Substitutions in an antibody Fv modelled against a DUF6585 protein

The starting design was an antibody Fv with no reliably predicted position on its target, a DUF6585 family protein from Actinomycetes (possibly a single domain of it). Everything said here about structures and binding comes from computational prediction, not measurement.

Target sequence: MQRAVTDAQLPQALAALQAGHRLVFGELWMTWFEVGSPRKSGPWTQVNQVSISDGRLSVDVVGRWFALTSALVSDIPNFLIFEALATHLSRVHGGSRH

Starting design: VH: EVQLVESGGGLVQPGGSLRLSCAASGFTISDYEMHWVRQAPGKGLEWVASIDLEEDSISYADSVKGRFTISADTSKNTAYLQMNSLRAEDTAVYYCARGHIYISGDGTSLFFPYWGQGTLVTVSS VL: DIQMTQSPSSLSASVGDRVTITCRASQSIYNLLAWYQQKPGSAPSLLIYSASILQSGVPSRFSGSRSGTDFTLTISSLQPEDFATYYCQQSYSGSPLTFGQGTKVEIK

Folding the sequences together gives this model.
Amino acid sequence: MQRAVTDAQLPQALAALQAGHRLVFGELWMTWFEVGSPRKSGPWTQVNQVSISDGRLSVDVVGRWFALTSALVSDIPNFLIFEALATHLSRVHGGSRH
Amino acid sequence: EVQLVESGGGLVQPGGSLRLSCAASGFTISDYEMHWVRQAPGKGLEWVASIDLEEDSISYADSVKGRFTISADTSKNTAYLQMNSLRAEDTAVYYCARGHIYISGDGTSLFFPYWGQGTLVTVSS
Amino acid sequence: DIQMTQSPSSLSASVGDRVTITCRASQSIYNLLAWYQQKPGSAPSLLIYSASILQSGVPSRFSGSRSGTDFTLTISSLQPEDFATYYCQQSYSGSPLTFGQGTKVEIK
């Protein structure tokens, strides 16, 4: 049930990104080309991985000790959409590998 | 809503001291770089100082090094600029600004999406 | 220190004109440059970062480009609210932050 709702919303969110819209998920945001928070941002080409640990989502950058952004899952509205999009866009843009 | 409100400006004699305050709301200052940028009357912008409590780093422009001290009080969500040994050339509107870091393959860039309205410091006899 | 030289120092233009402002860095700064708009009595407002990326909420008539150490801010069709002073700002890693001296855009 929740997966089916997420699947239905994901194509609409992807279309919005492809149309050049910025999507906002609490403090986090993304476009087709970029992901960010209020403090830090960068292009998907710099994203190494998107991971979840101890209830936090992290968007990690290539060759860095720190995350580009990190947030509690409970603080991310539409978290499942964010995670699916971030995983997809980092893969599509071929985020830089070591 | 992010807001930055400067205060503490005024008229002071050369050699005097002032402390500027930057009260922040809508975010926690210890999570960001906080900066002071000044603008002399009719002139351009000059970066003055920065503090990043997360990275535990402080920097100053050469023109103010040794005379100015940047600090923060996280309990009041306020950054400060202590200005000592003031000179006529320190006369300016002082803005506080919140830094943002953009990480790219060419390096990192720092720019300011949020500014206060400024506070005027006049240093004259 | 990195010097940022803006040209022209001022210009006069009419509503609807295409306006171009140039900023030249004294050394390579890659794309580490931002553009700001400042109106009298107000703080600067961010327009563009990383040479060409438009800040959220900034009208699409603003654009930025880079050719080597030359950076250009373009306003494709000048509007009444665009009469202001414009500043470039570099933040090359390991150098102090510096601003250009400004370009004033005035009503013709």

H: and L: mark the binder's heavy and light chains, each numbered sequentially, and residues without a prefix belong to the target. Each step was made on, and compared with, the working design, meaning the best one up to that point.

Step 1, H:Y102→R in CDR-H3, made predicted binding weaker. An aromatic ring gave way to a flexible, positively charged side chain, but neither version could be placed with confidence, so no contact explained the result. The tyrosine stayed.

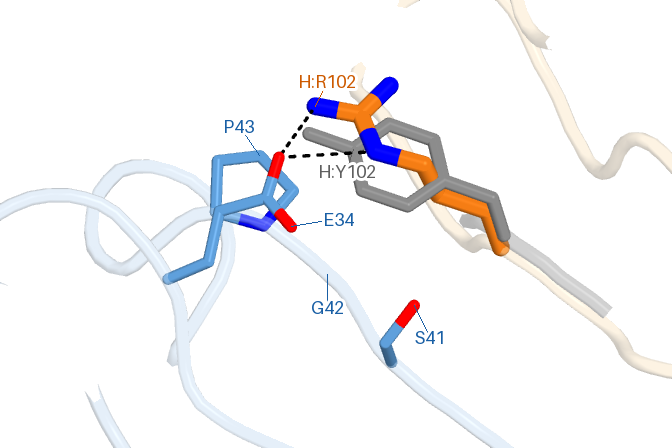
H:Y102→R near target E34, S41, G42 and P43, with the old side chain in gray, the new one in orange and target residues in blue. These views use one predicted model apiece and draw its polar contacts as dashes; the discussion ignores those that don't recur across predictions.

Step 2 paired H:D52→L in CDR-H2 with H:Y102→W, and predicted binding was about the same. Removing a negative charge and enlarging the ring left the binding mode unresolved, and neither substitution was kept.

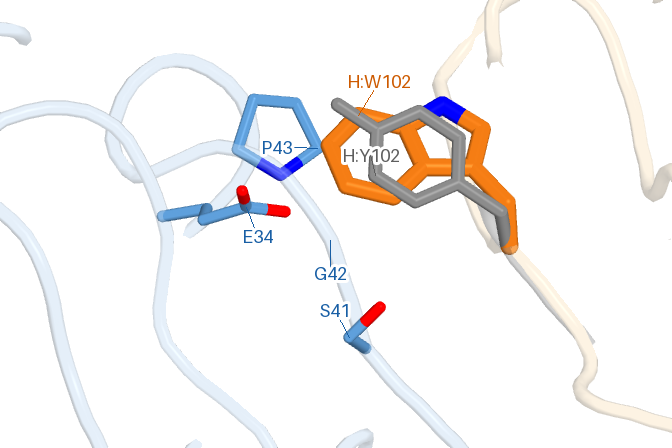
H:Y102→W with target E34, S41, G42 and P43.

In step 3, H:S104→D made no appreciable difference to the modelled interface. With either a hydroxyl or a carboxylate at this CDR-H3 position, the Fv's placement was uncertain. Serine was retained.

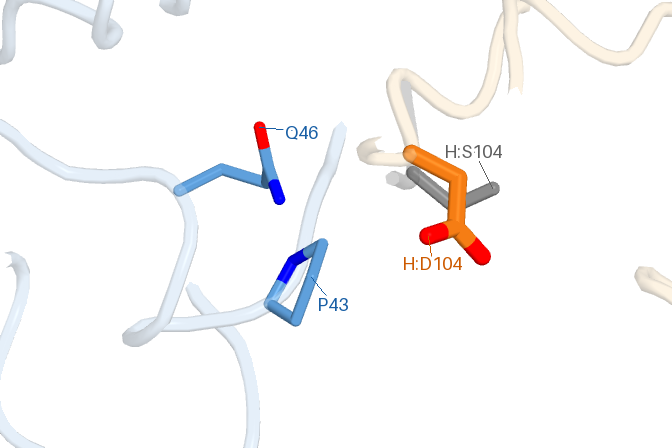
H:S104→D with target P43 and Q46.

Step 4 tried H:Y102→W alone, again leaving predicted binding essentially unchanged. The larger ring did not settle the Fv onto a site, and the starting sequence remained the working design.

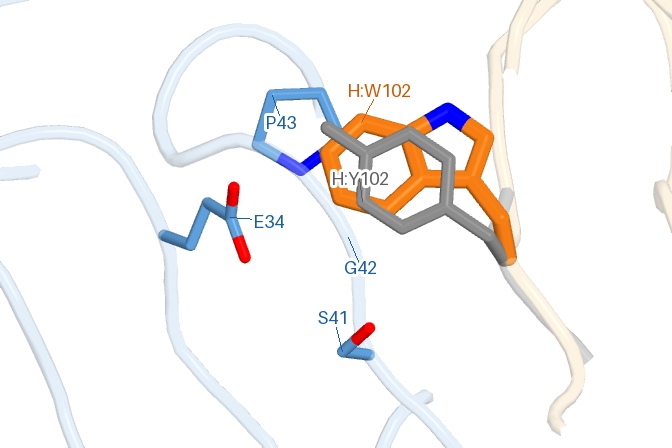
H:Y102→W beside target E34, S41, G42 and P43.

With H:D31→H and H:Y32→F in step 5, the modelled interface improved greatly. The Fv now had a confident position, with CDR-H1 against a target loop: H:H31 made a backbone hydrogen bond to R39, and H:F32 rested on P38 and R39. A nonpolar ring suits proline and the hydrocarbon stretch of arginine, which may have helped, but the two substitutions were not tested separately. Both entered the working design.

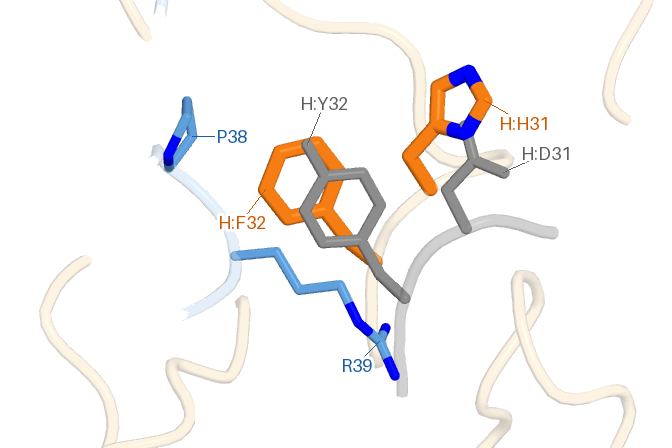
H:D31→H and H:Y32→F with target P38 and R39.

H:T108→D, step 6, was predicted to stabilize the complex. The threonine in CDR-H3 had hydrogen-bonded to R64, and aspartate turned this into a salt bridge, a plausible source of the gain. Nearby, H:Y102 gained a hydrogen bond to E34, H:I103 reached L68, and H:S104 formed a backbone hydrogen bond to R64. Meanwhile H:E54 stopped packing against R39, and L:Y49 lost its hydrogen bond to E34. The aspartate was carried forward.

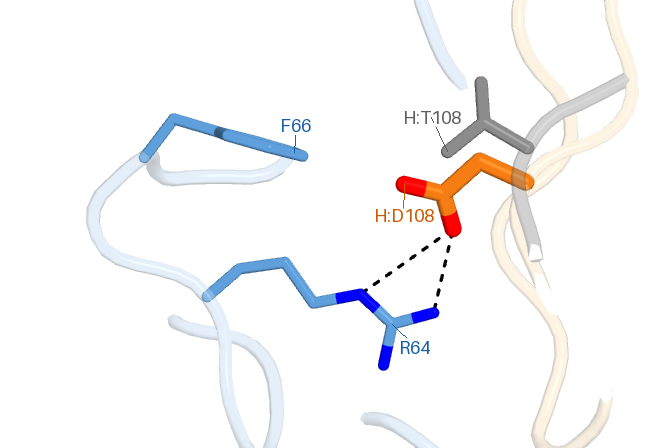
H:T108→D with target R64 and F66.

Step 7 combined H:D52→G with L:I53→L and left predicted binding about level. Glycine gave up the salt bridge from H:D52 to R39, but H:E54 formed one instead, suggesting that neighbouring acids could cover for each other. In CDR-L2, leucine only grazed E34, as isoleucine had. The pair was not adopted.

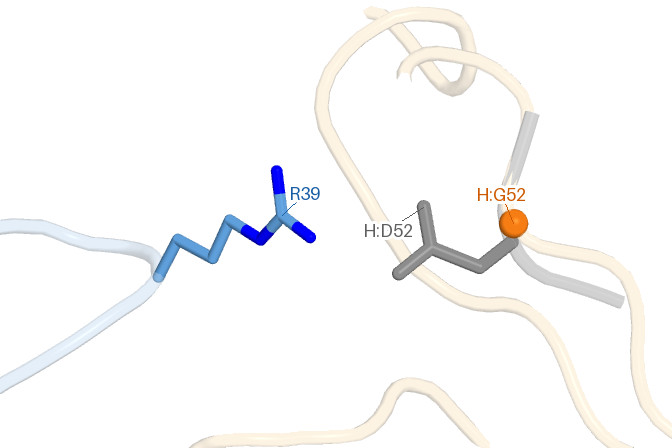
H:D52→G with target R39.

Predicted binding was stronger after step 8, H:G105→K. Both glycine and lysine made only marginal contact with Q46, on a target helix, so the contacts did not account for the gain. The lysine joined the working design.

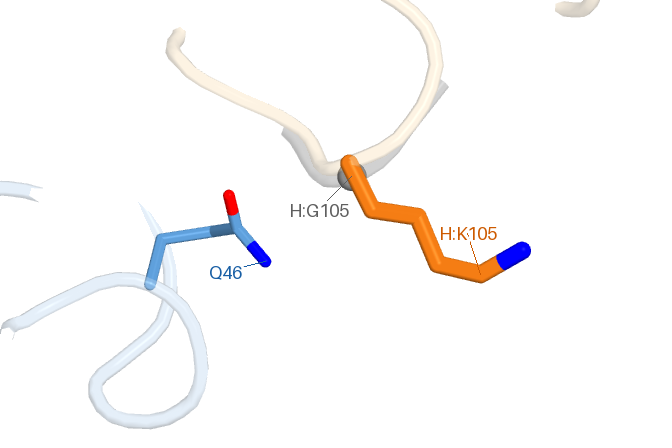
H:G105→K with target Q46.

In step 9, H:Y102→H together with H:D108→M made the modelled interface deteriorate sharply. Tyrosine had lain along the strand residues E34, S41, G42 and P43. The smaller histidine kept the hydrogen bond to E34 and the packing on E34 and S41, but no longer covered G42 or P43. Methionine lay against F66 and, being uncharged, could not maintain the salt bridge to R64. H:E55 also lost its salt bridge to R39, and H:I103 its contact with Q46. Either substitution could have been responsible, and both were dropped.

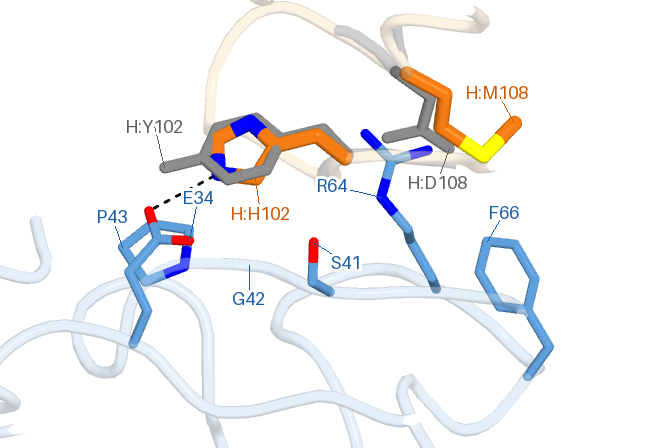
H:Y102→H and H:D108→M with target E34, S41, G42, P43, R64 and F66.

Step 10, H:I103→E, was predicted to destabilize the complex. Isoleucine had nestled against K40, Q46, V61 and L68. Glutamate kept the backbone pairing with S41, still touched K40 and L68, and added packing on R64 and salt bridges to K40 and R64, but lost Q46 and V61. The hydrogen bond to E34 passed from H:Y102 to L:Y49, and H:E54 packed against R39. The cost of putting a carboxylate in a partly hydrophobic spot probably outweighed the new charge pairs. Isoleucine stayed.

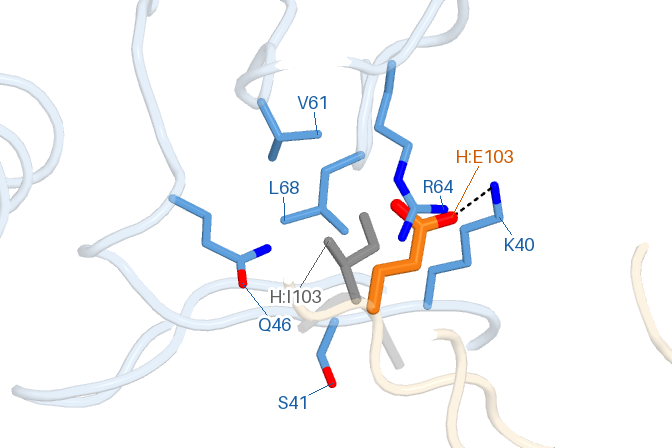
H:I103→E with target K40, S41, Q46, V61, R64 and L68.

H:E55→V and H:H100→S, made together in step 11, gave much weaker predicted binding. H:E55 in CDR-H2 had formed salt bridges to R39 and K40 and leaned on F66, whereas valine touched only W65. H:H100 in CDR-H3 had hydrogen-bonded to the backbone of P38, R39 and S41, made a further hydrogen bond to S41, and packed against R39 and K40. The short serine kept just the bond to P38. Both positions thus lost most of their hold on the same target segment, and their shares of the damage could not be separated. Neither substitution was retained.

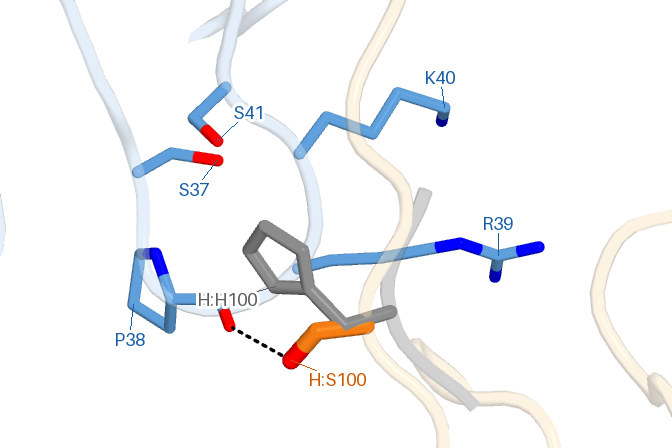
H:H100→S with target S37, P38, R39, K40 and S41.

The substitution in step 12, H:S104→F, was expected to hurt binding. The backbone hydrogen bond to R64 survived, but the ring found no packing partner on the target. H:I103 lost its contact with Q46, while H:E54 gained one with R39. The added bulk may have disturbed the seating of CDR-H3, and serine was kept.

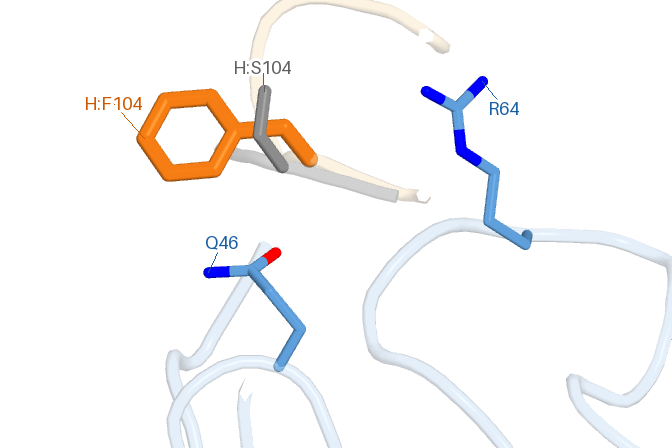
H:S104→F with target Q46 and R64.

Step 13 introduced H:F32→D and H:D52→Y, with little net effect on predicted binding. Aspartate at H:32 still packed against R39 but no longer against P38, and tyrosine at H:52 merely brushed R39 where there had been a salt bridge. H:H31 lost its backbone hydrogen bond to R39. However, H:E33 gained a salt bridge to that arginine, so another acid again appeared to compensate. The working design was left as it was.

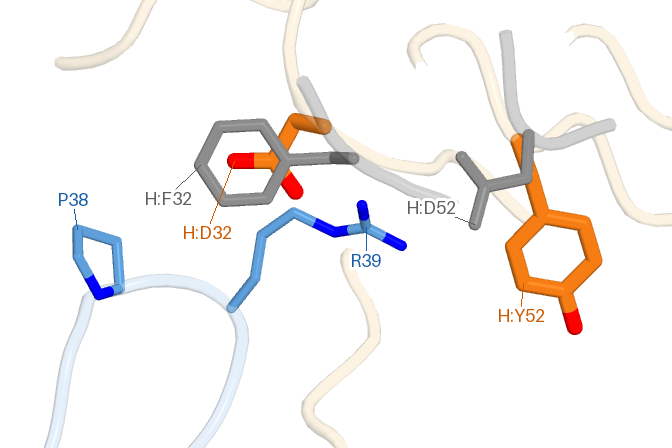
H:F32→D and H:D52→Y with target P38 and R39.

For step 14, H:G99→V with L:I53→N, the modelled interface improved. Valine at the base of CDR-H3 was, like glycine, scarcely in touch with R39, and asparagine lost the faint contact that L:I53 had made with E34. These contacts offered no explanation, and neither substitution could be credited alone. Both were carried forward.

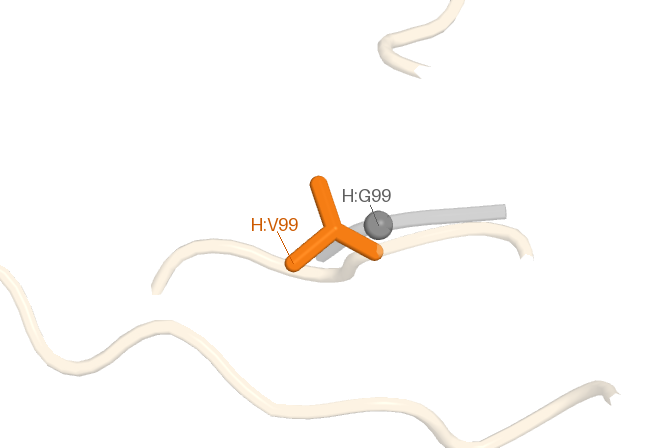
H:G99→V, with no target residue close enough to be drawn.

Step 15, H:G107→A, was predicted to destabilize the complex severely. Glycine had been in slight contact with R64, while alanine had no steady target contact. Over in CDR-H2, H:E55 lost its packing on R39 and its salt bridges to R39 and K40, although L:Y49 gained a hydrogen bond to E34. So wide an effect from one methyl group suggested that CDR-H3 needed glycine's small size or backbone freedom here. The alanine was discarded.

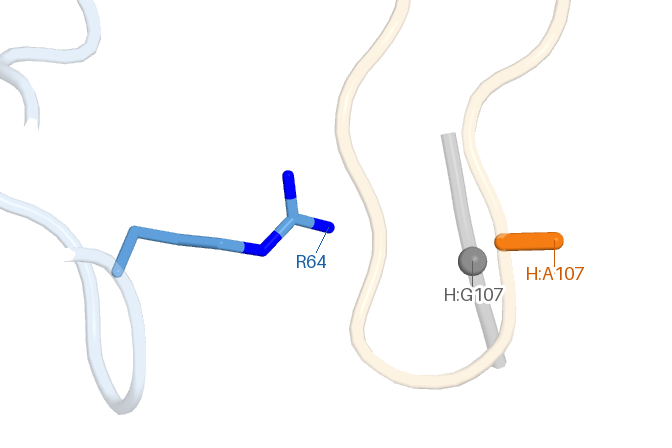
H:G107→A with target R64.

The best design overall came from step 14 and carried H:D31→H, H:Y32→F, H:G99→V, H:G105→K, H:T108→D and L:I53→N. It had a confidently modelled interface and far stronger predicted binding than the starting design.

Final design: VH: EVQLVESGGGLVQPGGSLRLSCAASGFTISHFEMHWVRQAPGKGLEWVASIDLEEDSISYADSVKGRFTISADTSKNTAYLQMNSLRAEDTAVYYCARVHIYISKDGDSLFFPYWGQGTLVTVSS VL: DIQMTQSPSSLSASVGDRVTITCRASQSIYNLLAWYQQKPGSAPSLLIYSASNLQSGVPSRFSGSRSGTDFTLTISSLQPEDFATYYCQQSYSGSPLTFGQGTKVEIK

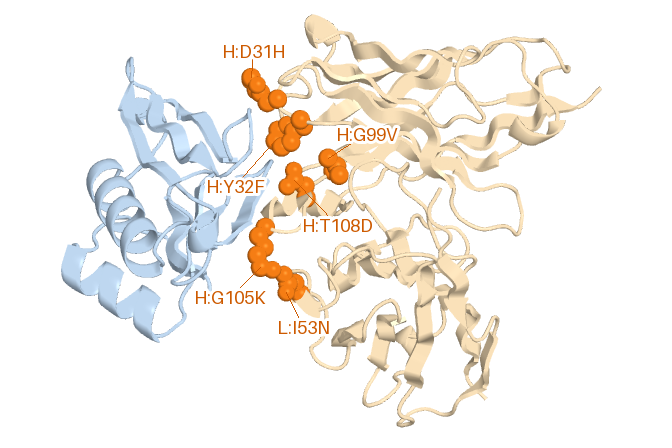
The whole final complex, with the target in pale blue, the binder in pale orange and the side chains that differ from the start as orange spheres.

Taken together, the predictions favored a heavy chain gripping the target from P38 to P43, with acids facing its basic residues. H:D52, H:E54 and H:E55 surrounded R39, H:E55 also reached K40, and H:D108 paired with R64. The acid at H:52 seemed replaceable when a neighbour stepped in. CDR-H3 supplied the core: H:R98 and H:H100 hydrogen-bonded to the target backbone, H:I101 and H:I103 paired with it through their own backbones, and H:Y102 spanned E34 and S41 to P43.

The models preferred a hydrophobic side chain at H:103 against V61 and L68, serine over phenylalanine at H:104, and glycine at H:107. They also favored the H:H31 and H:F32 pair, though the ring was not indispensable, and, for unclear reasons, H:K105 and the combination of H:V99 with L:N53. They argued against an acid at H:103 despite its salt bridges, against added bulk at H:107, and against removing the charge at H:55 or H:108 while also shrinking the ring-bearing side chain at H:100 or H:102, respectively.